The target was a DUF1476 domain-containing protein from Bartonella.

Target sequence: MDGMKERADAFEQKYMIDEELRFKANALSNRMIGLWAADRLGKTGEAANEYAKEVVNASFQRSNEEAVVQKIVHDFHASNVEIDESKLRNKMAQLLREAIERVKNS

Starting nanobody, numbered sequentially along the chain: EVQLQASGGGLVQPGGSLRLSCAASGIISSIALTSWYRQAPGKQREVVATISDLGGTRYQDSVEGRFTISRDMAKNTVYLQMNSLKPEDTAVYFCNALLDDGGGRSYWGQGTQVTVSS

Folding the sequences together gives this model.
Amino acid sequence: MDGMKERADAFEQKYMIDEELRFKANALSNRMIGLWAADRLGKTGEAANEYAKEVVNASFQRSNEEAVVQKIVHDFHASNVEIDESKLRNKMAQLLREAIERVKNS
Amino acid sequence: EVQLQASGGGLVQPGGSLRLSCAASGIISSIALTSWYRQAPGKQREVVATISDLGGTRYQDSVEGRFTISRDMAKNTVYLQMNSLKPEDTAVYFCNALLDDGGGRSYWGQGTQVTVSS
Repeated sequence: MDGMKERADAFEQKYMIDEELRFKANALSNRMIGLWAADRLGKTGEAANEYAKEVVNASFQRSNEEAVVQKIVHDFHASNVEIDESKLRNKMAQLLREAIERVKNS
Repeated sequence: EVQLQASGGGLVQPGGSLRLSCAASGIISSIALTSWYRQAPGKQREVVATISDLGGTRYQDSVEGRFTISRDMAKNTVYLQMNSLKPEDTAVYFCNALLDDGGGRSYWGQGTQVTVSS
């Protein structure tokens, strides 16, 4: 018995096979990380919303997660804002888990 | 609230083409993504194509190169141009608008039947 297979929790297996849930949660999480990044870049109101749209749109490239990471890192560097890439990826994983719950409860 | 009106389905021979339309009304400024889903009898509903507010597109592998999603901003309508249709594309097609409100809410249009048969 390997721990990660049969014990794949119901949420993780449902997420992996429920294409609608997975798609919506990924889209929502990209919006959420976009808003998080916008705040760190000093953007508010409509500017923050527009930045989040840019991040969501970036996720539509072939490398999707890496495209989002690359965009945010680039934008932080362009604004002289410090960024830790490993912390960014951890935040993205956290926000994906939150997005999954929001979509399930919506 | 957003309302979606899907249309354009029909019966077509293999190799033929159809264009589906998804017209949106209501508070449409809140739409972040518009997607076409399809559901064949006995199968799970699946995402076929998606277009983002800024024009990014994504396609299911099985339709890439044959289907094109596009948007007419003036008409608030998203299209799915389906070319080189195969019997395997037979399904009820639905459009979905995912809202840009942080809550994961979405709205569905009624289904439109696409049948590819000789």

All structures and changes in binding came from computational predictions, not measurements.

The first variant combined p.Asp101Ser, p.Gly103Asn and p.Gly104Leu in CDR3 and was a better predicted binder than the starting nanobody. Gly104 had offered a backbone hydrogen bond to target Ser106, whereas leucine laid a nonpolar side chain against target Ala27, Leu28 and Arg31. Asn103 met target Leu28 and hydrogen-bonded to Arg102, while Ser101 only grazed Arg31. Filling space that the glycines had left empty probably helped, and all three mutations passed into the current lead.

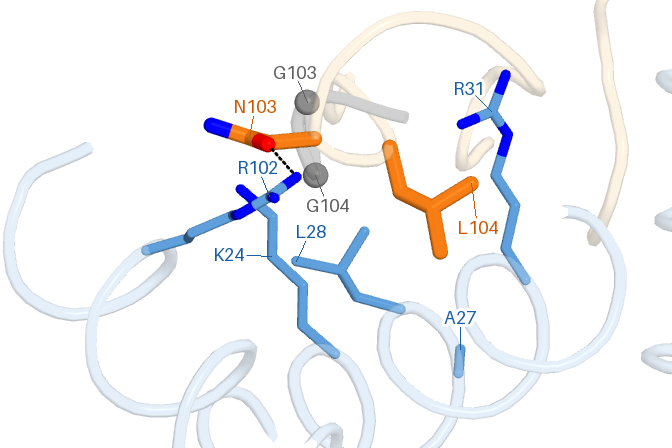
Mutations p.Gly104Leu and p.Gly103Asn near target Ala27, Leu28, Arg31 and Arg102, with the old binder overlaid on the new pose (old side chains gray, new orange, target residues blue). Each close-up shows one of several predicted models, with close polar atoms joined by dashes; the text goes by what most predictions agree on, which may be fewer bonds.

Pairing p.Leu54Tyr in CDR2 with p.Asn103Gln gave a far poorer predicted binder than the current lead. Tyrosine kept the leucine's contacts with target Lys53, Glu54 and Asn57 and added a hydrogen bond to Glu50. Gln103, however, lost the asparagine's hold on target Leu28 and Arg102, perhaps because the extra methylene misplaced its amide.

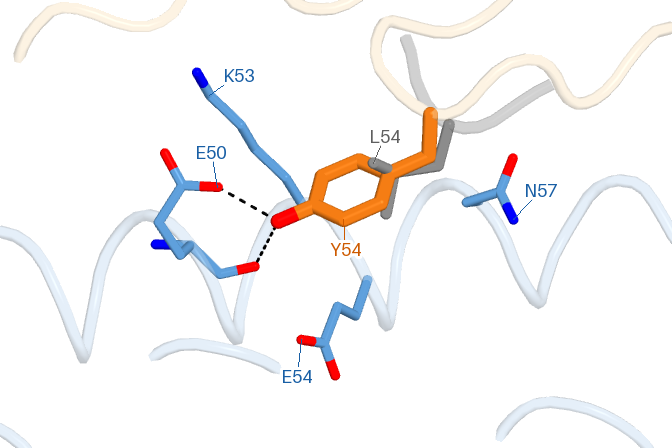
Mutation p.Leu54Tyr beside target Glu50, Lys53, Glu54 and Asn57.

With p.Leu33Arg, p.Asp53Glu and p.Gly55Arg, the nanobody became a much poorer predicted binder and could not be reliably placed on the target. In the current lead, Leu33 of CDR1 sat against target Phe23, Val56 and Phe60, Asp53 formed a salt bridge with target Lys53, and Gly55 skimmed Asn57. Burying an arginine in that hydrophobic patch was a plausible cause, although it was not tested alone.

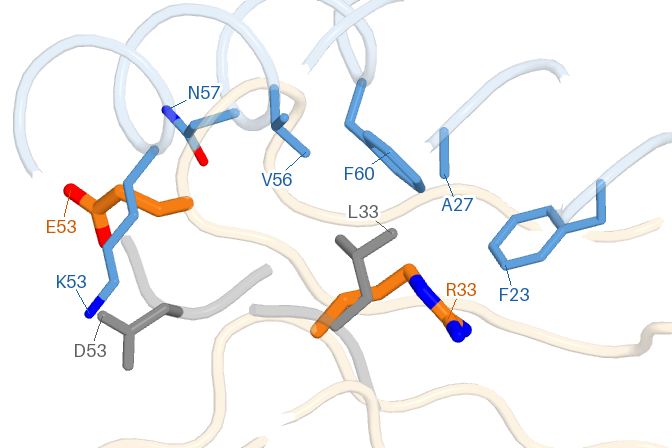
Mutations p.Leu33Arg and p.Asp53Glu, overlaid on the earlier pose, near target Phe23, Lys53, Val56 and Phe60.

A variant carrying p.Gly56Gln, p.Thr57Gly and p.Leu104Phe was also a far poorer predicted binder. Gln56 retained the backbone hydrogen bond to target Asn57 and reached Phe60, binder position 57 remained peripheral, and Phe104 touched the same residues as leucine. Elsewhere, binder Leu33 left target Val56 and binder Arg58 lost its bond to the target Ser59 backbone, suggesting a shifted fit.

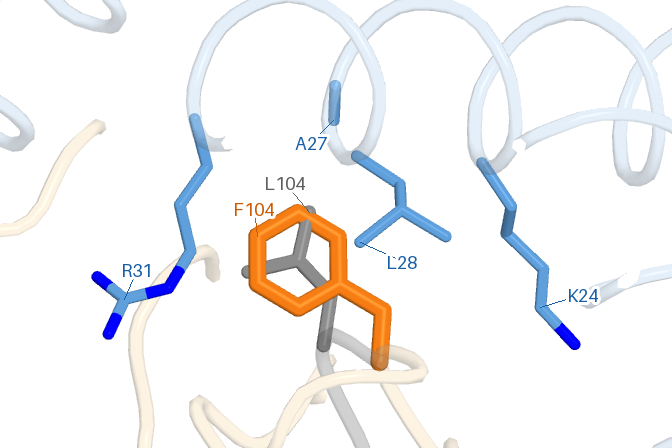
Mutation p.Leu104Phe beside target Lys24, Ala27, Leu28 and Arg31.

Together, p.Leu33Met, p.Leu54His and p.Arg58His made a much poorer predicted binder, with no dependable binding orientation. Both leucines had supplied nonpolar contacts, and Arg58 had lain along target Phe60 and Asn64 while bonding to the Ser59 backbone. The shorter histidine may have lacked that reach, but its effect could not be separated from the others.

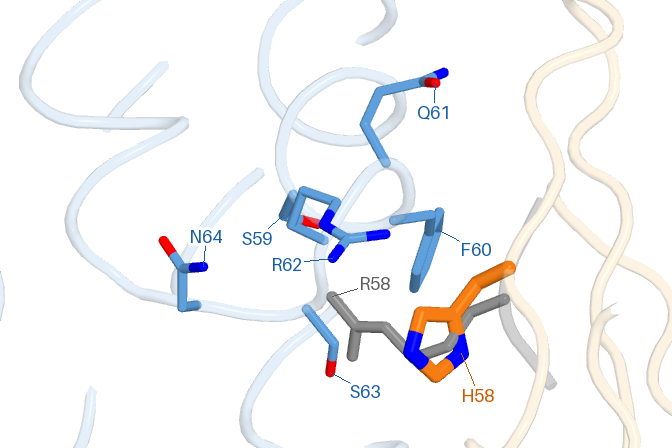
Mutation p.Arg58His near target Ser59, Phe60 and Asn64.

The conservative pair p.Ser29Thr and p.Leu104Ile yielded a far poorer predicted binder. Binder position 29, in CDR1, gave up only a marginal contact with target Lys53. Ile104 kept target Leu28 but lost Ala27 and Arg31, so branching closer to the backbone may have suited this helical surface less well.

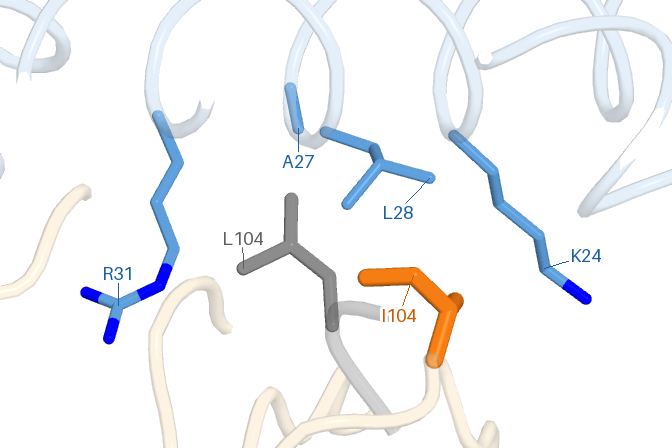
Mutation p.Leu104Ile beside target Ala27, Leu28 and Arg31.

Introducing p.Ser101Tyr, p.Asn103Ile and p.Leu104Met produced a poorer predicted binder. Tyr101 only brushed target Arg31 and Asn49. Ile103, lacking a polar side chain, lost the hydrogen bond to target Arg102, and Met104 exchanged target Ala27 and Arg31 for Lys24 and Val103 while keeping Leu28. Added hydrophobicity apparently did not replace well-placed contacts.

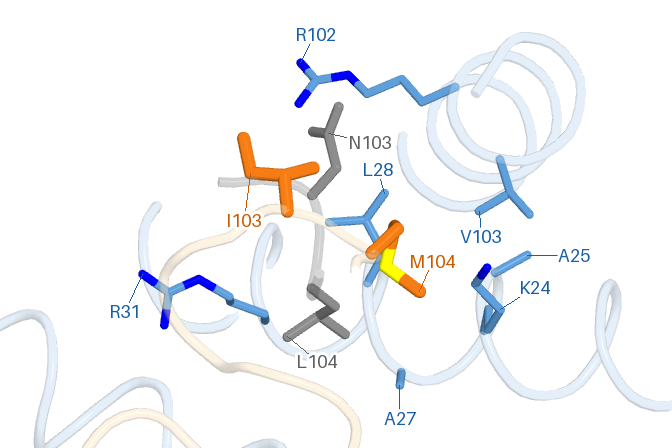
Mutations p.Leu104Met and p.Asn103Ile near target Lys24, Leu28, Arg102 and Val103.

The combination of p.Thr50Leu, p.Ser52Arg and p.Leu98Gly was a far poorer predicted binder, and its position on the target was uncertain. In CDR2, Thr50 had contacted target Phe23 and Phe60, and Ser52 had hydrogen-bonded to Asn57. Larger side chains may have crowded these sites, while glycine removed the CDR3 leucine that had covered target Phe23.

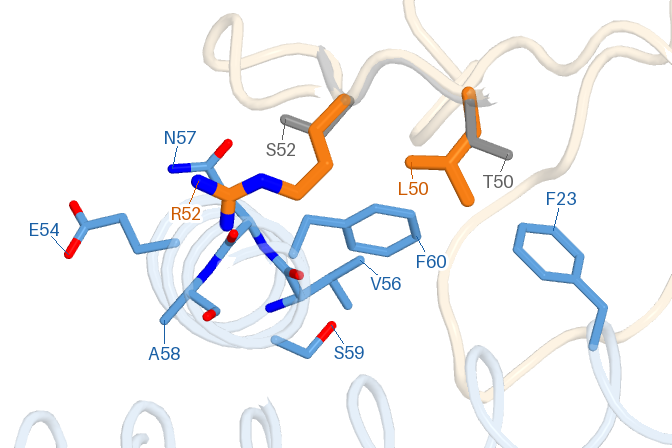
Mutations p.Ser52Arg and p.Thr50Leu, overlaid on the earlier pose, near target Phe23, Asn57 and Phe60.

Mutations p.Thr50Met and p.Leu104Trp likewise left a much poorer predicted binder. Met50 kept target Phe23 but lost Phe60, and tryptophan found no partners beyond those of leucine. A salt bridge appeared between binder Glu64 and target Arg62, but the Leu33 contact with target Val56 and the Arg58 bond to target Ser59 disappeared, possibly because the added bulk displaced the nanobody.

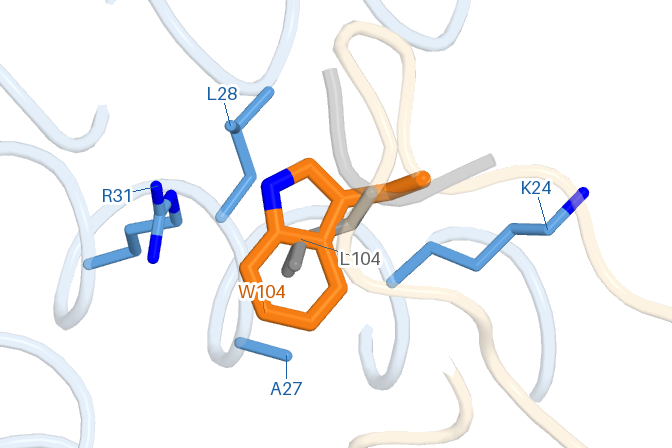
Mutation p.Leu104Trp beside target Lys24, Ala27, Leu28 and Arg31.

The variant with p.Ile28Thr and p.Gly102Pro was a better predicted binder. Binder position 28, in CDR1, made no lasting contact with either side chain. Gly102 had only skirted the target, whereas Pro102 formed a backbone hydrogen bond to target Arg102, and neighbouring Ser101 gained one to Arg31. Proline restricts backbone motion and may have steadied CDR3, although Asn103 lost some packing. Both mutations joined the current lead.

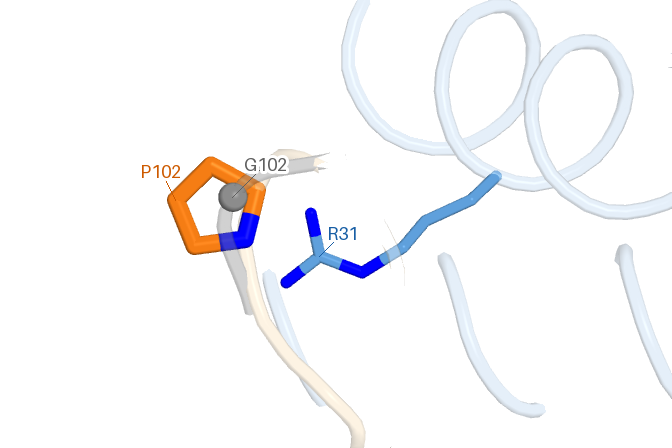
Mutation p.Gly102Pro near target Arg31.

On this background, p.Gly56Leu with p.Leu104Phe gave a far poorer predicted binder. Leu56 touched target Asn57 but lost the backbone hydrogen bond to it, and binder Leu54 withdrew from target Lys53 and Glu54. Phe104 again matched the contacts of leucine, so disturbance of CDR2 was the more visible change.

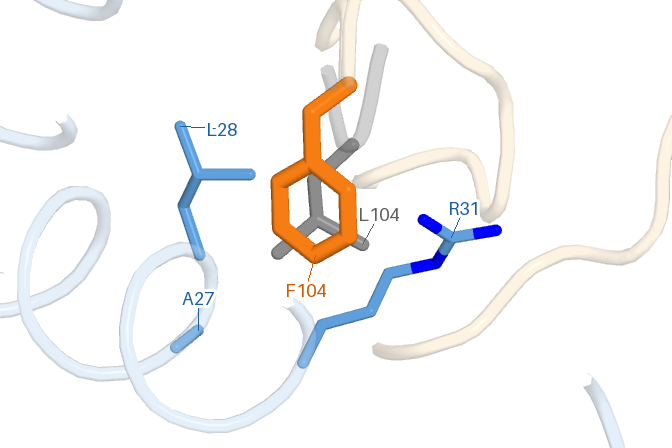
Mutation p.Leu104Phe against target Ala27, Leu28 and Arg31.

A much poorer predicted binder resulted from p.Ser30Ile, p.Leu33Ile and p.Leu54Phe, and no trustworthy complex emerged. Isoleucine could not reproduce the hydrogen bond from the Ser30 hydroxyl to target Lys53. The other mutations kept nonpolar character but changed shape, which may have mattered against target Phe23, Val56 and Phe60 and along the Lys53 to Asn57 stretch.

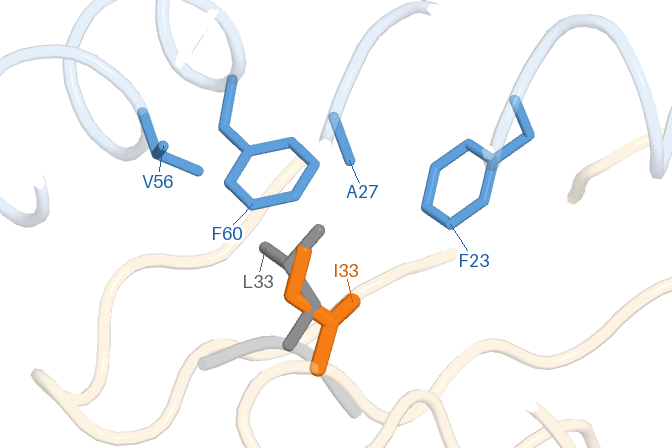
Mutation p.Leu33Ile among target Phe23, Ala27, Val56 and Phe60.

Combining p.Ala32Leu, p.Gly56Ala and p.Ser106Gly made a better predicted binder. Ala32 in CDR1 had not engaged the target, but leucine reached its Lys53 and Val56. Ala56 preserved the backbone hydrogen bond to target Asn57 and added a contact with Phe60, while binder position 106 stayed marginal. Wider nonpolar coverage probably outweighed the loss of contacts from Arg58 to target Asn64 and from Leu104 to target Arg31. This variant became the current lead.

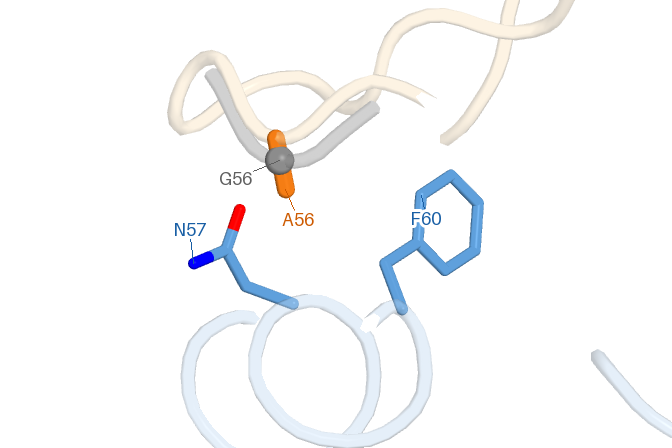
Mutation p.Gly56Ala beside target Asn57 and Phe60.

With p.Arg58Asn, p.Pro102Gly and p.Leu104Tyr, the design was a far poorer predicted binder. Asn58 still touched target Phe60 but no longer bonded to Ser59, and returning to Gly102 removed the backbone bond to target Arg102. Tyr104 gained a hydrogen bond to target Arg31 while leaving Ala27, an exchange that seemingly could not offset those losses.

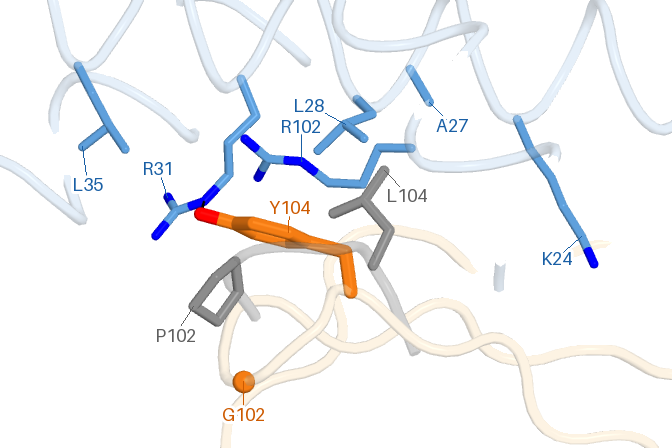
Mutations p.Leu104Tyr and p.Pro102Gly near target Ala27, Leu28, Arg31 and Arg102.

The adjacent mutations p.Leu32Met and p.Leu33Ala gave a poorer predicted binder. Met32 retained target Lys53 and Val56 and extended to Arg31. Ala33, by contrast, lost target Phe23 and Val56 and scarcely reached Phe60, so an underfilled hydrophobic patch was the likelier explanation.

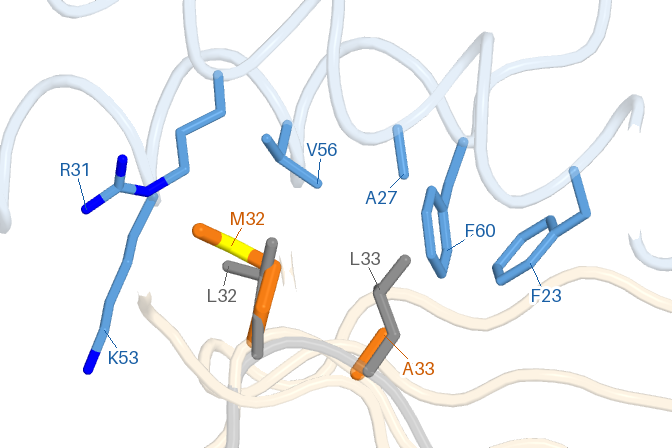
Mutations p.Leu32Met and p.Leu33Ala near target Phe23, Arg31, Lys53, Val56 and Phe60.

Changing three sites, through p.Ser35Ile, p.Ser52Asn and p.Leu104Trp, produced a far poorer predicted binder whose placement was unresolved. Ser35 had lain at the edge of target Phe23, Ser52 had bonded to Asn57, and Leu104 had rested on Ala27 and Leu28. Every replacement was larger, making crowding a possible but unconfirmed cause.

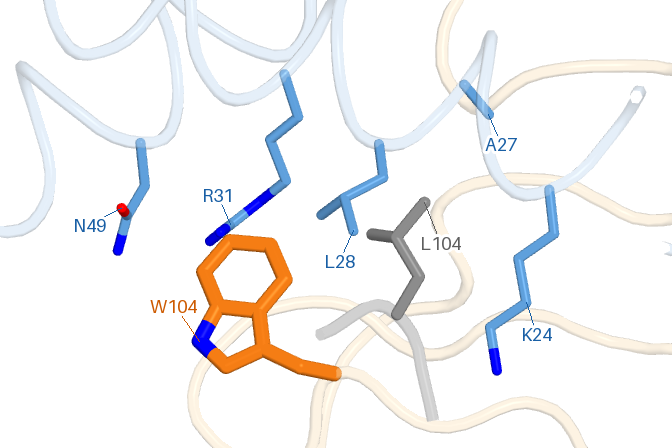
Mutation p.Leu104Trp, overlaid on the earlier pose, near target Ala27, Leu28 and Arg31.

The variant bearing p.Leu33Pro and p.Arg58Tyr was a much poorer predicted binder, again without a credible docked arrangement. Both original residues had contacted target Phe60. Proline would shorten the nonpolar reach and constrain the CDR1 backbone, while tyrosine might not reproduce the arginine's bond to target Ser59.

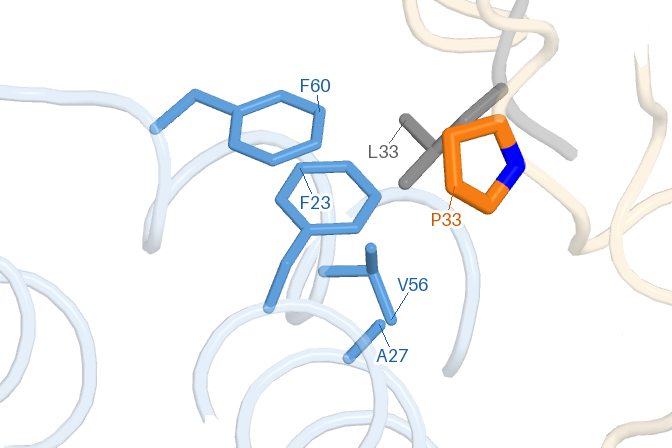
Mutation p.Leu33Pro among target Phe23, Ala27, Val56 and Phe60.

Mutations p.Ser52Asn and p.Asn103Lys made a far poorer predicted binder. Asn52 kept the hydrogen bond to target Asn57, but Lys103 lost its contact with target Arg102, where like charges could have repelled. Binder Ser30 and Leu54 also let go of target Lys53, and Leu33 left Val56, so the disruption extended beyond CDR3.

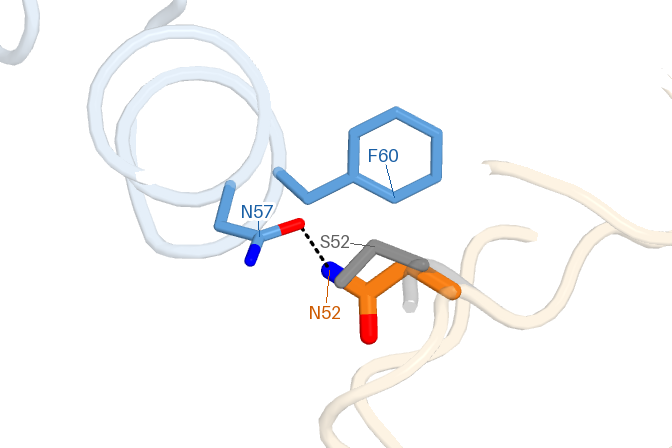
Mutation p.Ser52Asn beside target Asn57 and Phe60.

The best design overall was the lead established by p.Ala32Leu, p.Gly56Ala and p.Ser106Gly, which also carried p.Ile28Thr, p.Asp101Ser, p.Gly102Pro, p.Gly103Asn and p.Gly104Leu. It was a far better predicted binder than the starting nanobody, and its interface was modelled with confidence.

Its sequence: EVQLQASGGGLVQPGGSLRLSCAASGITSSILLTSWYRQAPGKQREVVATISDLGATRYQDSVEGRFTISRDMAKNTVYLQMNSLKPEDTAVYFCNALLDSPNLRGYWGQGTQVTVSS

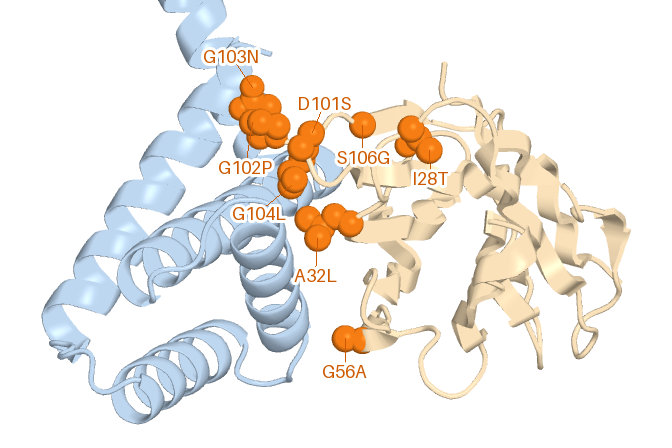
The whole final complex, with the target pale blue, the binder pale orange and side chains differing from the start as orange spheres.

The predictions favored close, moderately sized nonpolar coverage of target Phe23, Val56 and Phe60, supplied by binder Leu32, Leu33, Thr50, Ala56 and Leu98, together with Leu104 against target Ala27 and Leu28. Around this core, they favored a small hydrogen-bonding Ser52 and the backbone of residue 56 at target Asn57, Leu54 along the same helix, and the long Arg58 reaching the target Ser59 backbone. The target's basic residues were met by acidic or neutral polar groups: Ser30, Asp53 and Asp100 at Lys53, Asp100 and the Ser101 backbone at Arg31, and the Pro102 backbone and Asn103 at Arg102. Framework residues Tyr37, Val47 and Trp108 held target Glu19 and Glu20.

Because mutations were always made in groups, the preferences at single positions remained inferences. With that limit, the predictions argued against replacing leucine at binder positions 33, 54 or 104, even with similar or aromatic residues, against enlarging positions 50 and 52 or taking 56 beyond alanine, and against giving up Arg58 or Asn103. They favored modest side chains that added contacts while leaving the existing hydrogen bonds in place.